Target, an archaeal zinc/iron-chelating domain-containing protein: MKAKPWWKDGIEFLCQPDCGKCCEEPNGMVFLAESDIIRLANHFGLTTSEYLKQHCKRSIDGRFILASNVETKFCQYYNENKQCDVYVARPSQCQAFPFWQENLATKKHWKQVVNACPGLQSEDGMLIDGNTIRLHMNEDRIASVGIRHWSSE

Starting minibinder, 92 residues: MEIEIKFAEELGGKLVPYAIVQPFNYDEEDDEFGFFEFGRNVVEQPYGKAMLTLYEGQLLIFFYDANFSGKSKEEIKEIVKEEVEEILKKIQ

Predicted structure:
């Protein structure tokens, strides 16, 4: 028998559209699931091979990750207005934040995330129910496996 | 056994249909379908991919990577219910 997660009844959250704090992680690694590659390639009007060549690099263990801005070392899509250029097509790990398994592991870990994320501090937060949180956790896990080989256009 | 179809809203407003199947009892020691082996809890369906997860005597099935363009919520619920029934036949 497993204990119920502390977040089973949901968490109030509203991502702040003028906030880019999660995008300001220098040399942060955003792994891509298969669906992320397809969605982002379509967003830019590119083939998947062109998208991977132009927008991605590999982690040390060979998985595709987003490239970083060479000067700031932040995410390449983090713009001058401190917003994400691809917000509507965000990689699934970015879409799932803050609802990663590591962040949700204990209330202690969660408190640290709350202190760093304005979207968790908003008075206008919307209830994100427990089933939706579980969806986000699993989408992040799927992407974290990563893709080492890509054979289609 | 009851199957309830709901929608989870992702950021950006995309609706992800999902099923709650309860009661659902699964023997973790005989994990033939691979619920606890990462990567095997994702199944291909005619409209895309679905992800299966276990929670408190329930099976949750998220149609997270599926294309239901041009269909109403009621049409999606009927399609998802049929697909869930097919999935359940495979994991029995």

The site is largely helical. Along one stretch of the target, nonpolar Leu135 and Ile142 lie among Asn131, Arg134, His136, Asn138, Glu139 and Arg141, while Phe13, Gln95, Phe99 and Ile128 contribute from other segments.

All effects on binding described here, like the structures themselves, are computed rather than measured. Each candidate makes replacements in the parent sequence, the best binder so far, and is compared with it.

## Candidate 1

Tyrosine 18 to phenylalanine removes a hydroxyl from strand 2, and glutamate 56 to aspartate shortens an acidic loop residue. The starting binder cannot be placed reliably on the target, so its contacts are unknown. Predicted binding is reduced, and the candidate's own position is too uncertain to show why.

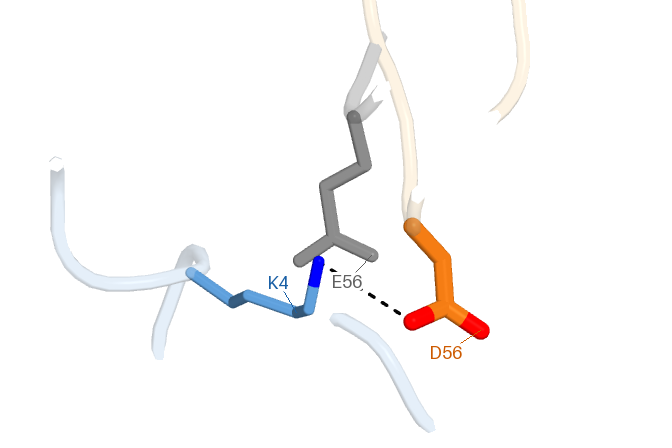
Glutamate 56 to aspartate is shown with target Lys4, with the old side chain gray, the new one orange and the target blue. In every panel, a dashed line is a polar contact in that particular model; the text counts only contacts that most of the models share.

## Candidate 2

Alanine 8 to leucine in strand 1 and leucine 11 to phenylalanine in the following loop enlarge two nonpolar residues whose partners are unknown. The pair is predicted to diminish binding. No dependable binding geometry emerges to explain this.

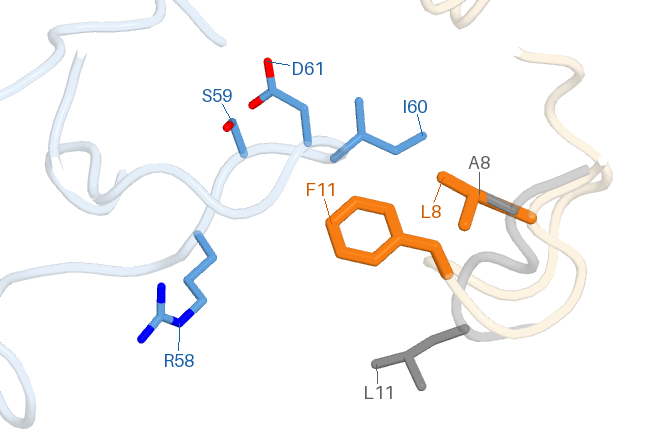
Alanine 8 to leucine and leucine 11 to phenylalanine appear with target Arg58, Ser59, Ile60 and Asp61, the parent overlaid on the new pose.

## Candidate 3

Glutamate 9 to valine in strand 1 and glutamate 56 to phenylalanine in a loop exchange negative charges for hydrophobic groups. Predicted affinity decreases. The complex remains ill defined, suggesting that shedding these charges is not enough to orient the binder.

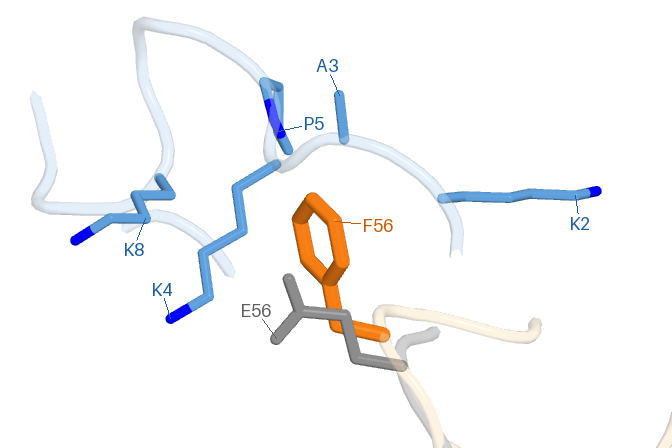
Glutamate 56 to phenylalanine is drawn with target Lys2, Ala3, Lys4, Pro5 and Lys8.

## Candidate 4

Phenylalanine 38 to serine in a loop and valine 42 to serine in strand 3 put small polar groups in place of nonpolar ones. This candidate is expected to be a weaker binder. Lost packing is a possible cause, though neither version has a trustworthy interface.

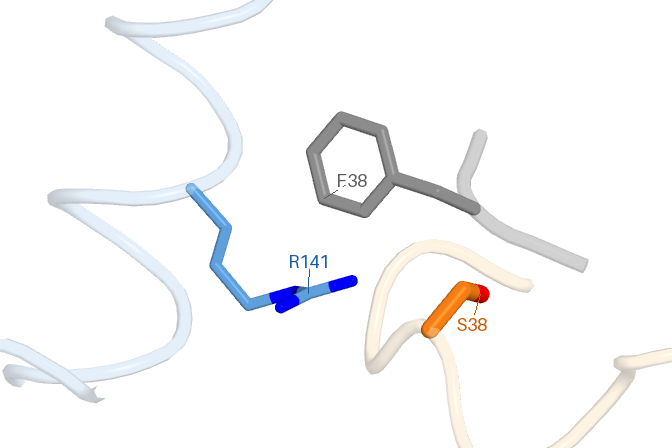
Phenylalanine 38 to serine is shown with target Arg141, the parent superimposed on the new pose.

## Candidate 5

Valine 16 to threonine brings a hydroxyl into strand 2, while phenylalanine 38 to methionine trades the loop's ring for a flexible chain. Together they are predicted to destabilize the complex. With the contacts unresolved, the cause stays open.

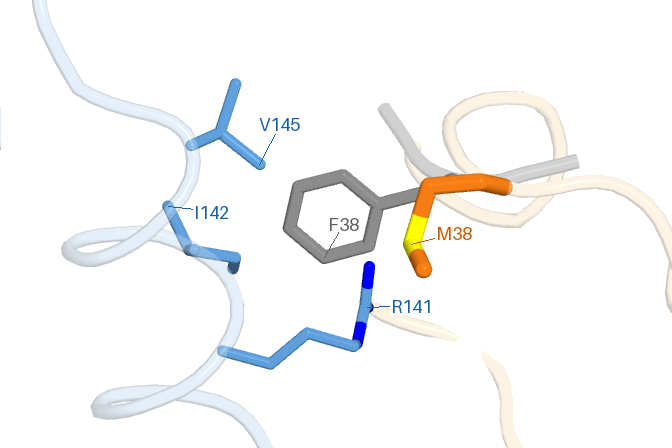
Phenylalanine 38 to methionine appears with target Arg141, Ile142 and Val145.

## Candidate 6

Phenylalanine 38 to alanine trims the same loop residue to a methyl group, and leucine 60 to aspartate puts a charge in strand 5. Predicted binding is reduced, with no settled orientation. Aspartate generally suits strands poorly, so the binder's own fold may suffer.

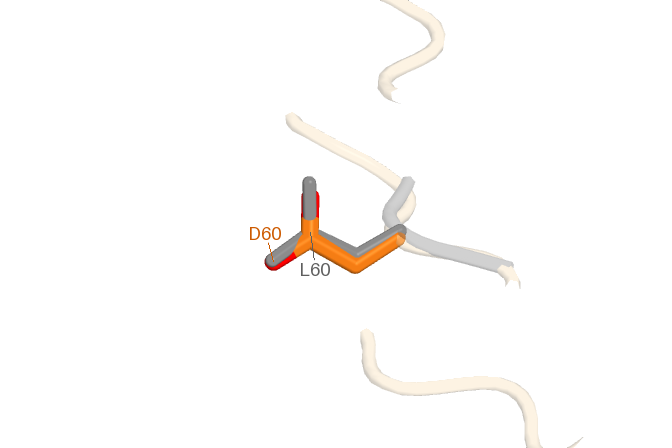
Leucine 60 to aspartate is shown with the parent overlaid on the new pose and no target residue near enough to draw.

## Candidate 7

Leucine 11 to tyrosine adds an aromatic ring to the loop, alongside leucine 60 to aspartate in strand 5. The combination is predicted to diminish binding. Placement remains uncertain, and either replacement could be responsible.

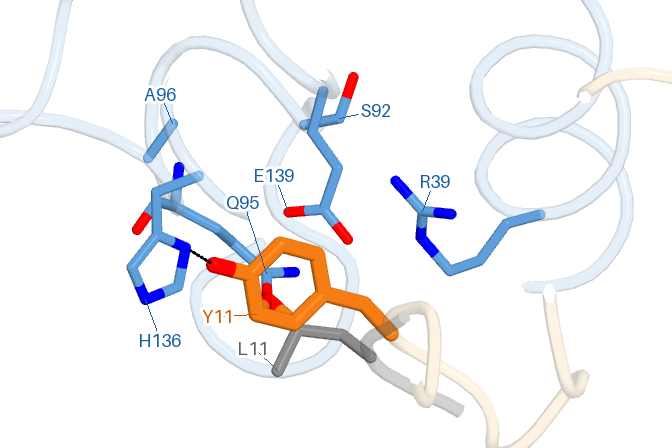
Leucine 11 to tyrosine is drawn with target Arg39, Ser92, Gln95, Ala96, His136 and Glu139, the parent superimposed on the new pose.

## Candidate 8

Leucine 11 to tyrosine is the sole replacement. Predicted affinity decreases, so tyrosine in this loop is unfavorable by itself in the starting background. The modelled complex is too doubtful to supply a reason.

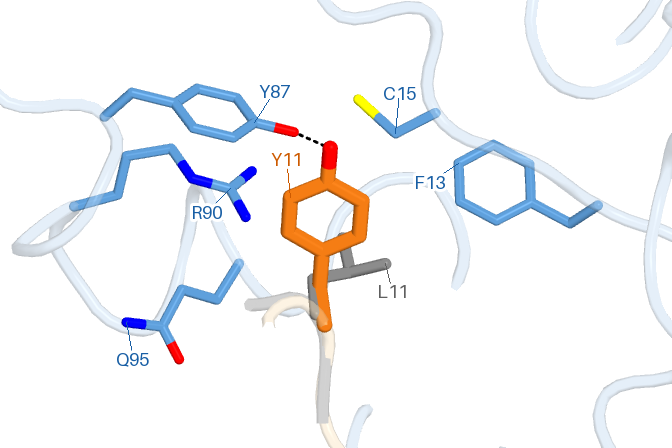
Leucine 11 to tyrosine appears with target Phe13, Cys15, Tyr87, Arg90 and Gln95.

## Candidate 9

Leucine 11 to glutamine makes one loop more polar, and aspartate 65 to histidine removes a negative charge from another. The result is expected to be a weaker binder, with no reliable contacts to account for it.

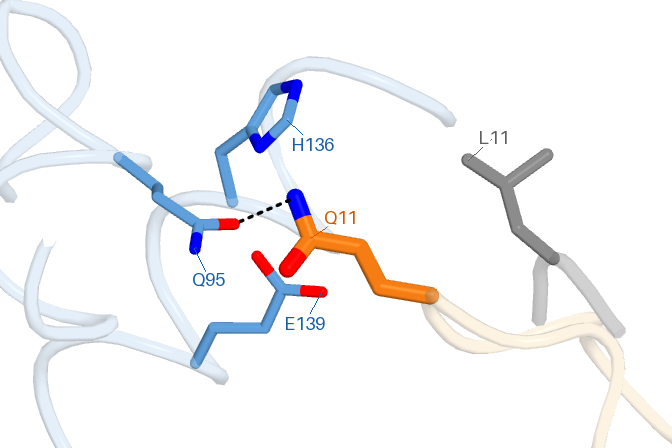
Leucine 11 to glutamine is shown with target Gln95, His136 and Glu139, the parent overlaid on the new pose.

## Candidate 10

Leucine 11 to tyrosine accompanies methionine 51 to leucine, which puts a branched side chain in strand 4. The pair is predicted to destabilize the complex, whose geometry stays unresolved. Leu51 evidently does not make up for the tyrosine.

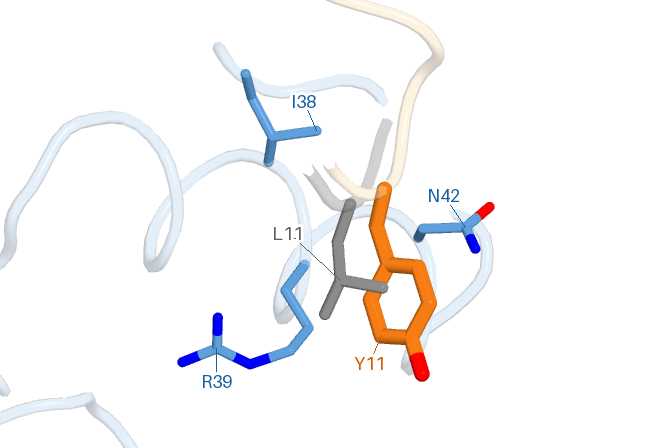
Leucine 11 to tyrosine is drawn with target Ile38, Arg39 and Asn42, the parent superimposed on the new pose.

## Candidate 11

Glutamate 10 to lysine reverses a charge in strand 1, and tyrosine 55 to isoleucine puts a smaller, branched residue in strand 4. Neither original residue has known partners. Predicted affinity increases greatly, and this candidate becomes the parent sequence.

The binder now adopts a well-defined position. Its Lys10 forms a salt bridge with target Glu139, hydrogen-bonds to Gln95 and lies against Leu135 and His136, while its Ile55 rests on target Arg134. Lysine plausibly fits because its hydrocarbon stem can pack while its charged tip meets an acid that would repel glutamate. The contributions of the two replacements cannot be separated, however.

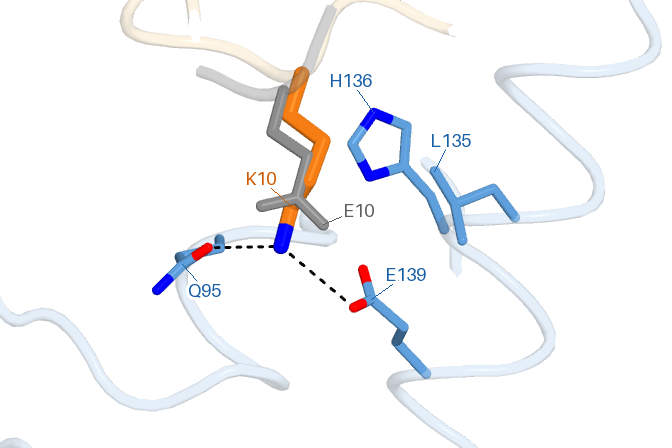
Glutamate 10 to lysine appears with target Gln95, Leu135, His136 and Glu139.

## Candidate 12

Valine 42 to serine and methionine 51 to serine alter strands 3 and 4. In the parent sequence, Val42 grazes target Ile142, and Met51 packs against target Asn138 and Ile142. Predicted binding is reduced.

Ser42 makes no lasting target contact, Ser51 only brushes the methionine's partners, and binder Phe38 loses its packing against target Arg141. The serines are probably too short and polar to cover this helical surface.

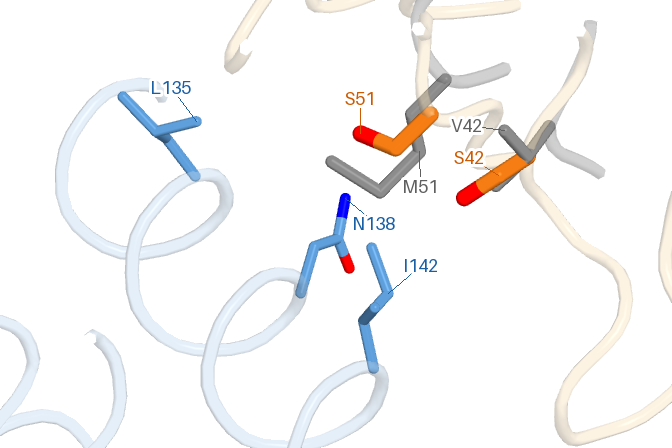
Methionine 51 to serine and valine 42 to serine are shown with target Leu135, Asn138 and Ile142.

## Candidate 13

Arginine 40 to phenylalanine changes a strand 3 residue that has no persistent contact with the target. The replacement is predicted to boost binding and is carried forward.

Phe40 lies against target Asn138, Arg141 and Ile142, although binder Phe38 gives up packing with target Arg141 and Val145. A neutral ring likely suits this patch because it can cover the isoleucine and the arginine's stem without bringing like charges together.

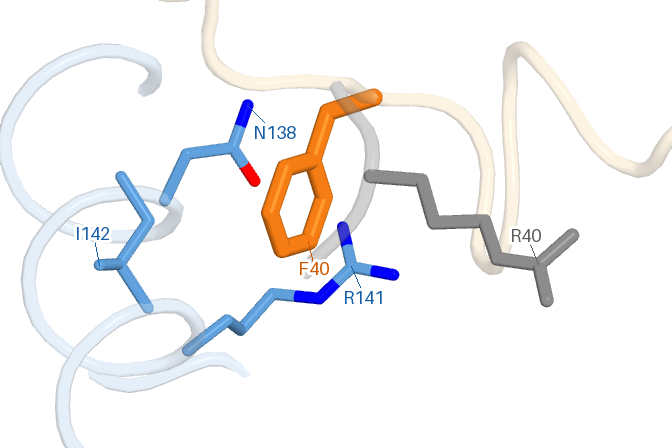
Arginine 40 to phenylalanine is drawn with target Asn138, Arg141 and Ile142, the parent overlaid on the new pose.

## Candidate 14

Leucine 11 to proline constrains the loop at a residue that packs against target Phe13 and Cys15. Predicted binding is essentially unchanged, and the parent sequence keeps leucine.

Pro11 makes only glancing contact with target Arg90 and His136. The contacts do not explain this tolerance, though a stiffer loop might offset the lost packing.

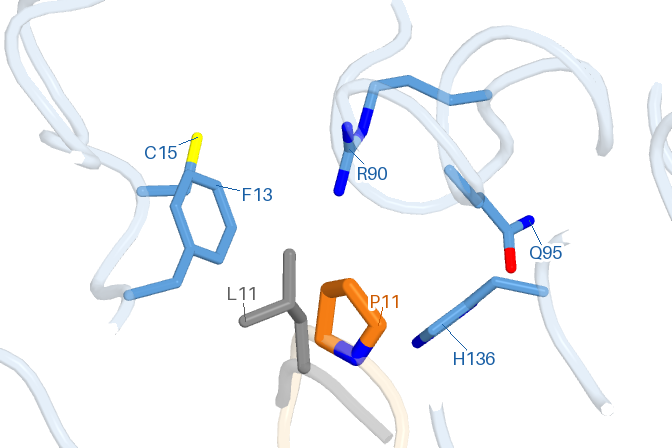
Leucine 11 to proline appears with target Phe13, Cys15, Arg90, Gln95 and His136.

## Candidate 15

Glutamate 9 to lysine reverses a strand 1 charge, and glycine 12 to asparagine adds a side chain in the adjoining loop. Glu9 only skims target Thr132, and Gly12 has no regular target partner. Predicted binding is improved, and both replacements are kept.

Lys9 still skims Thr132, and Asn12 just reaches target Gln95. The clearer changes lie nearby: binder Leu11 gains packing with target Ile128 and a backbone hydrogen bond to His136, while binder Ala8 loses its packing against target Thr132. The benefit may come from a reseated loop, but neither replacement can be credited alone.

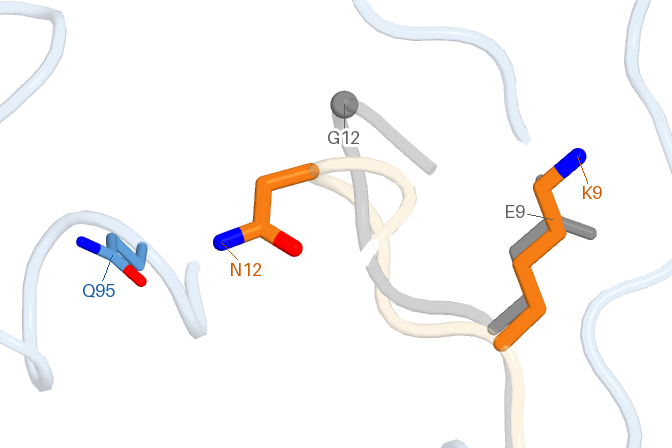
Glutamate 9 to lysine and glycine 12 to asparagine are shown with target Gln95.

## What the target favors

The best design overall is candidate 15: MEIEIKFAKKLNGKLVPYAIVQPFNYDEEDDEFGFFEFGFNVVEQPYGKAMLTLIEGQLLIFFYDANFSGKSKEEIKEIVKEEVEEILKKIQ

It differs from the start by Lys9, Lys10, Asn12, Phe40 and Ile55, has a confidently modelled interface, and is expected to be a far stronger binder.

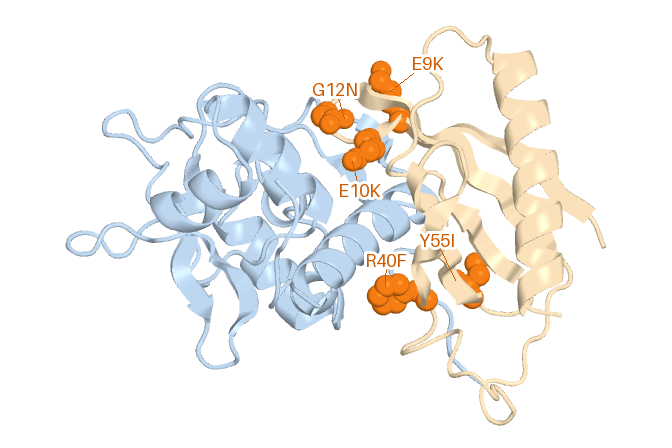
The final complex shows the target in pale blue and the binder in pale orange, with side chains that differ from the start as orange spheres.

The predictions favor a long, positive side chain at binder position 10, facing target Glu139, together with a branched nonpolar residue at 55 against target Arg134. They also favor an aromatic ring at 40 over target Arg141 and Ile142, and the pairing of Lys9 with Asn12. In that setting, binder Leu11 nestles among target Phe13, Phe99, Ile128 and His136.

Hydrophobic and aromatic binder residues at 16, 42, 51, 62 and 64 cover the target surface around Leu135 and Ile142. Polar links complete the modelled interface, though their separate worth is untested: binder Tyr18 and Thr53 hydrogen-bond to target Asn131 and Asn138 respectively, binder Phe38 makes a backbone hydrogen bond to target Arg141, and binder Lys49 pairs with target Glu34.

The predictions argue against keeping glutamate at 10 with tyrosine at 55, against arginine at 40, and against shrinking both 42 and 51 to serine. On weaker evidence from poorly defined complexes, they also disfavor tyrosine at 11 and combinations that remove the ring at 38 or put aspartate at 60.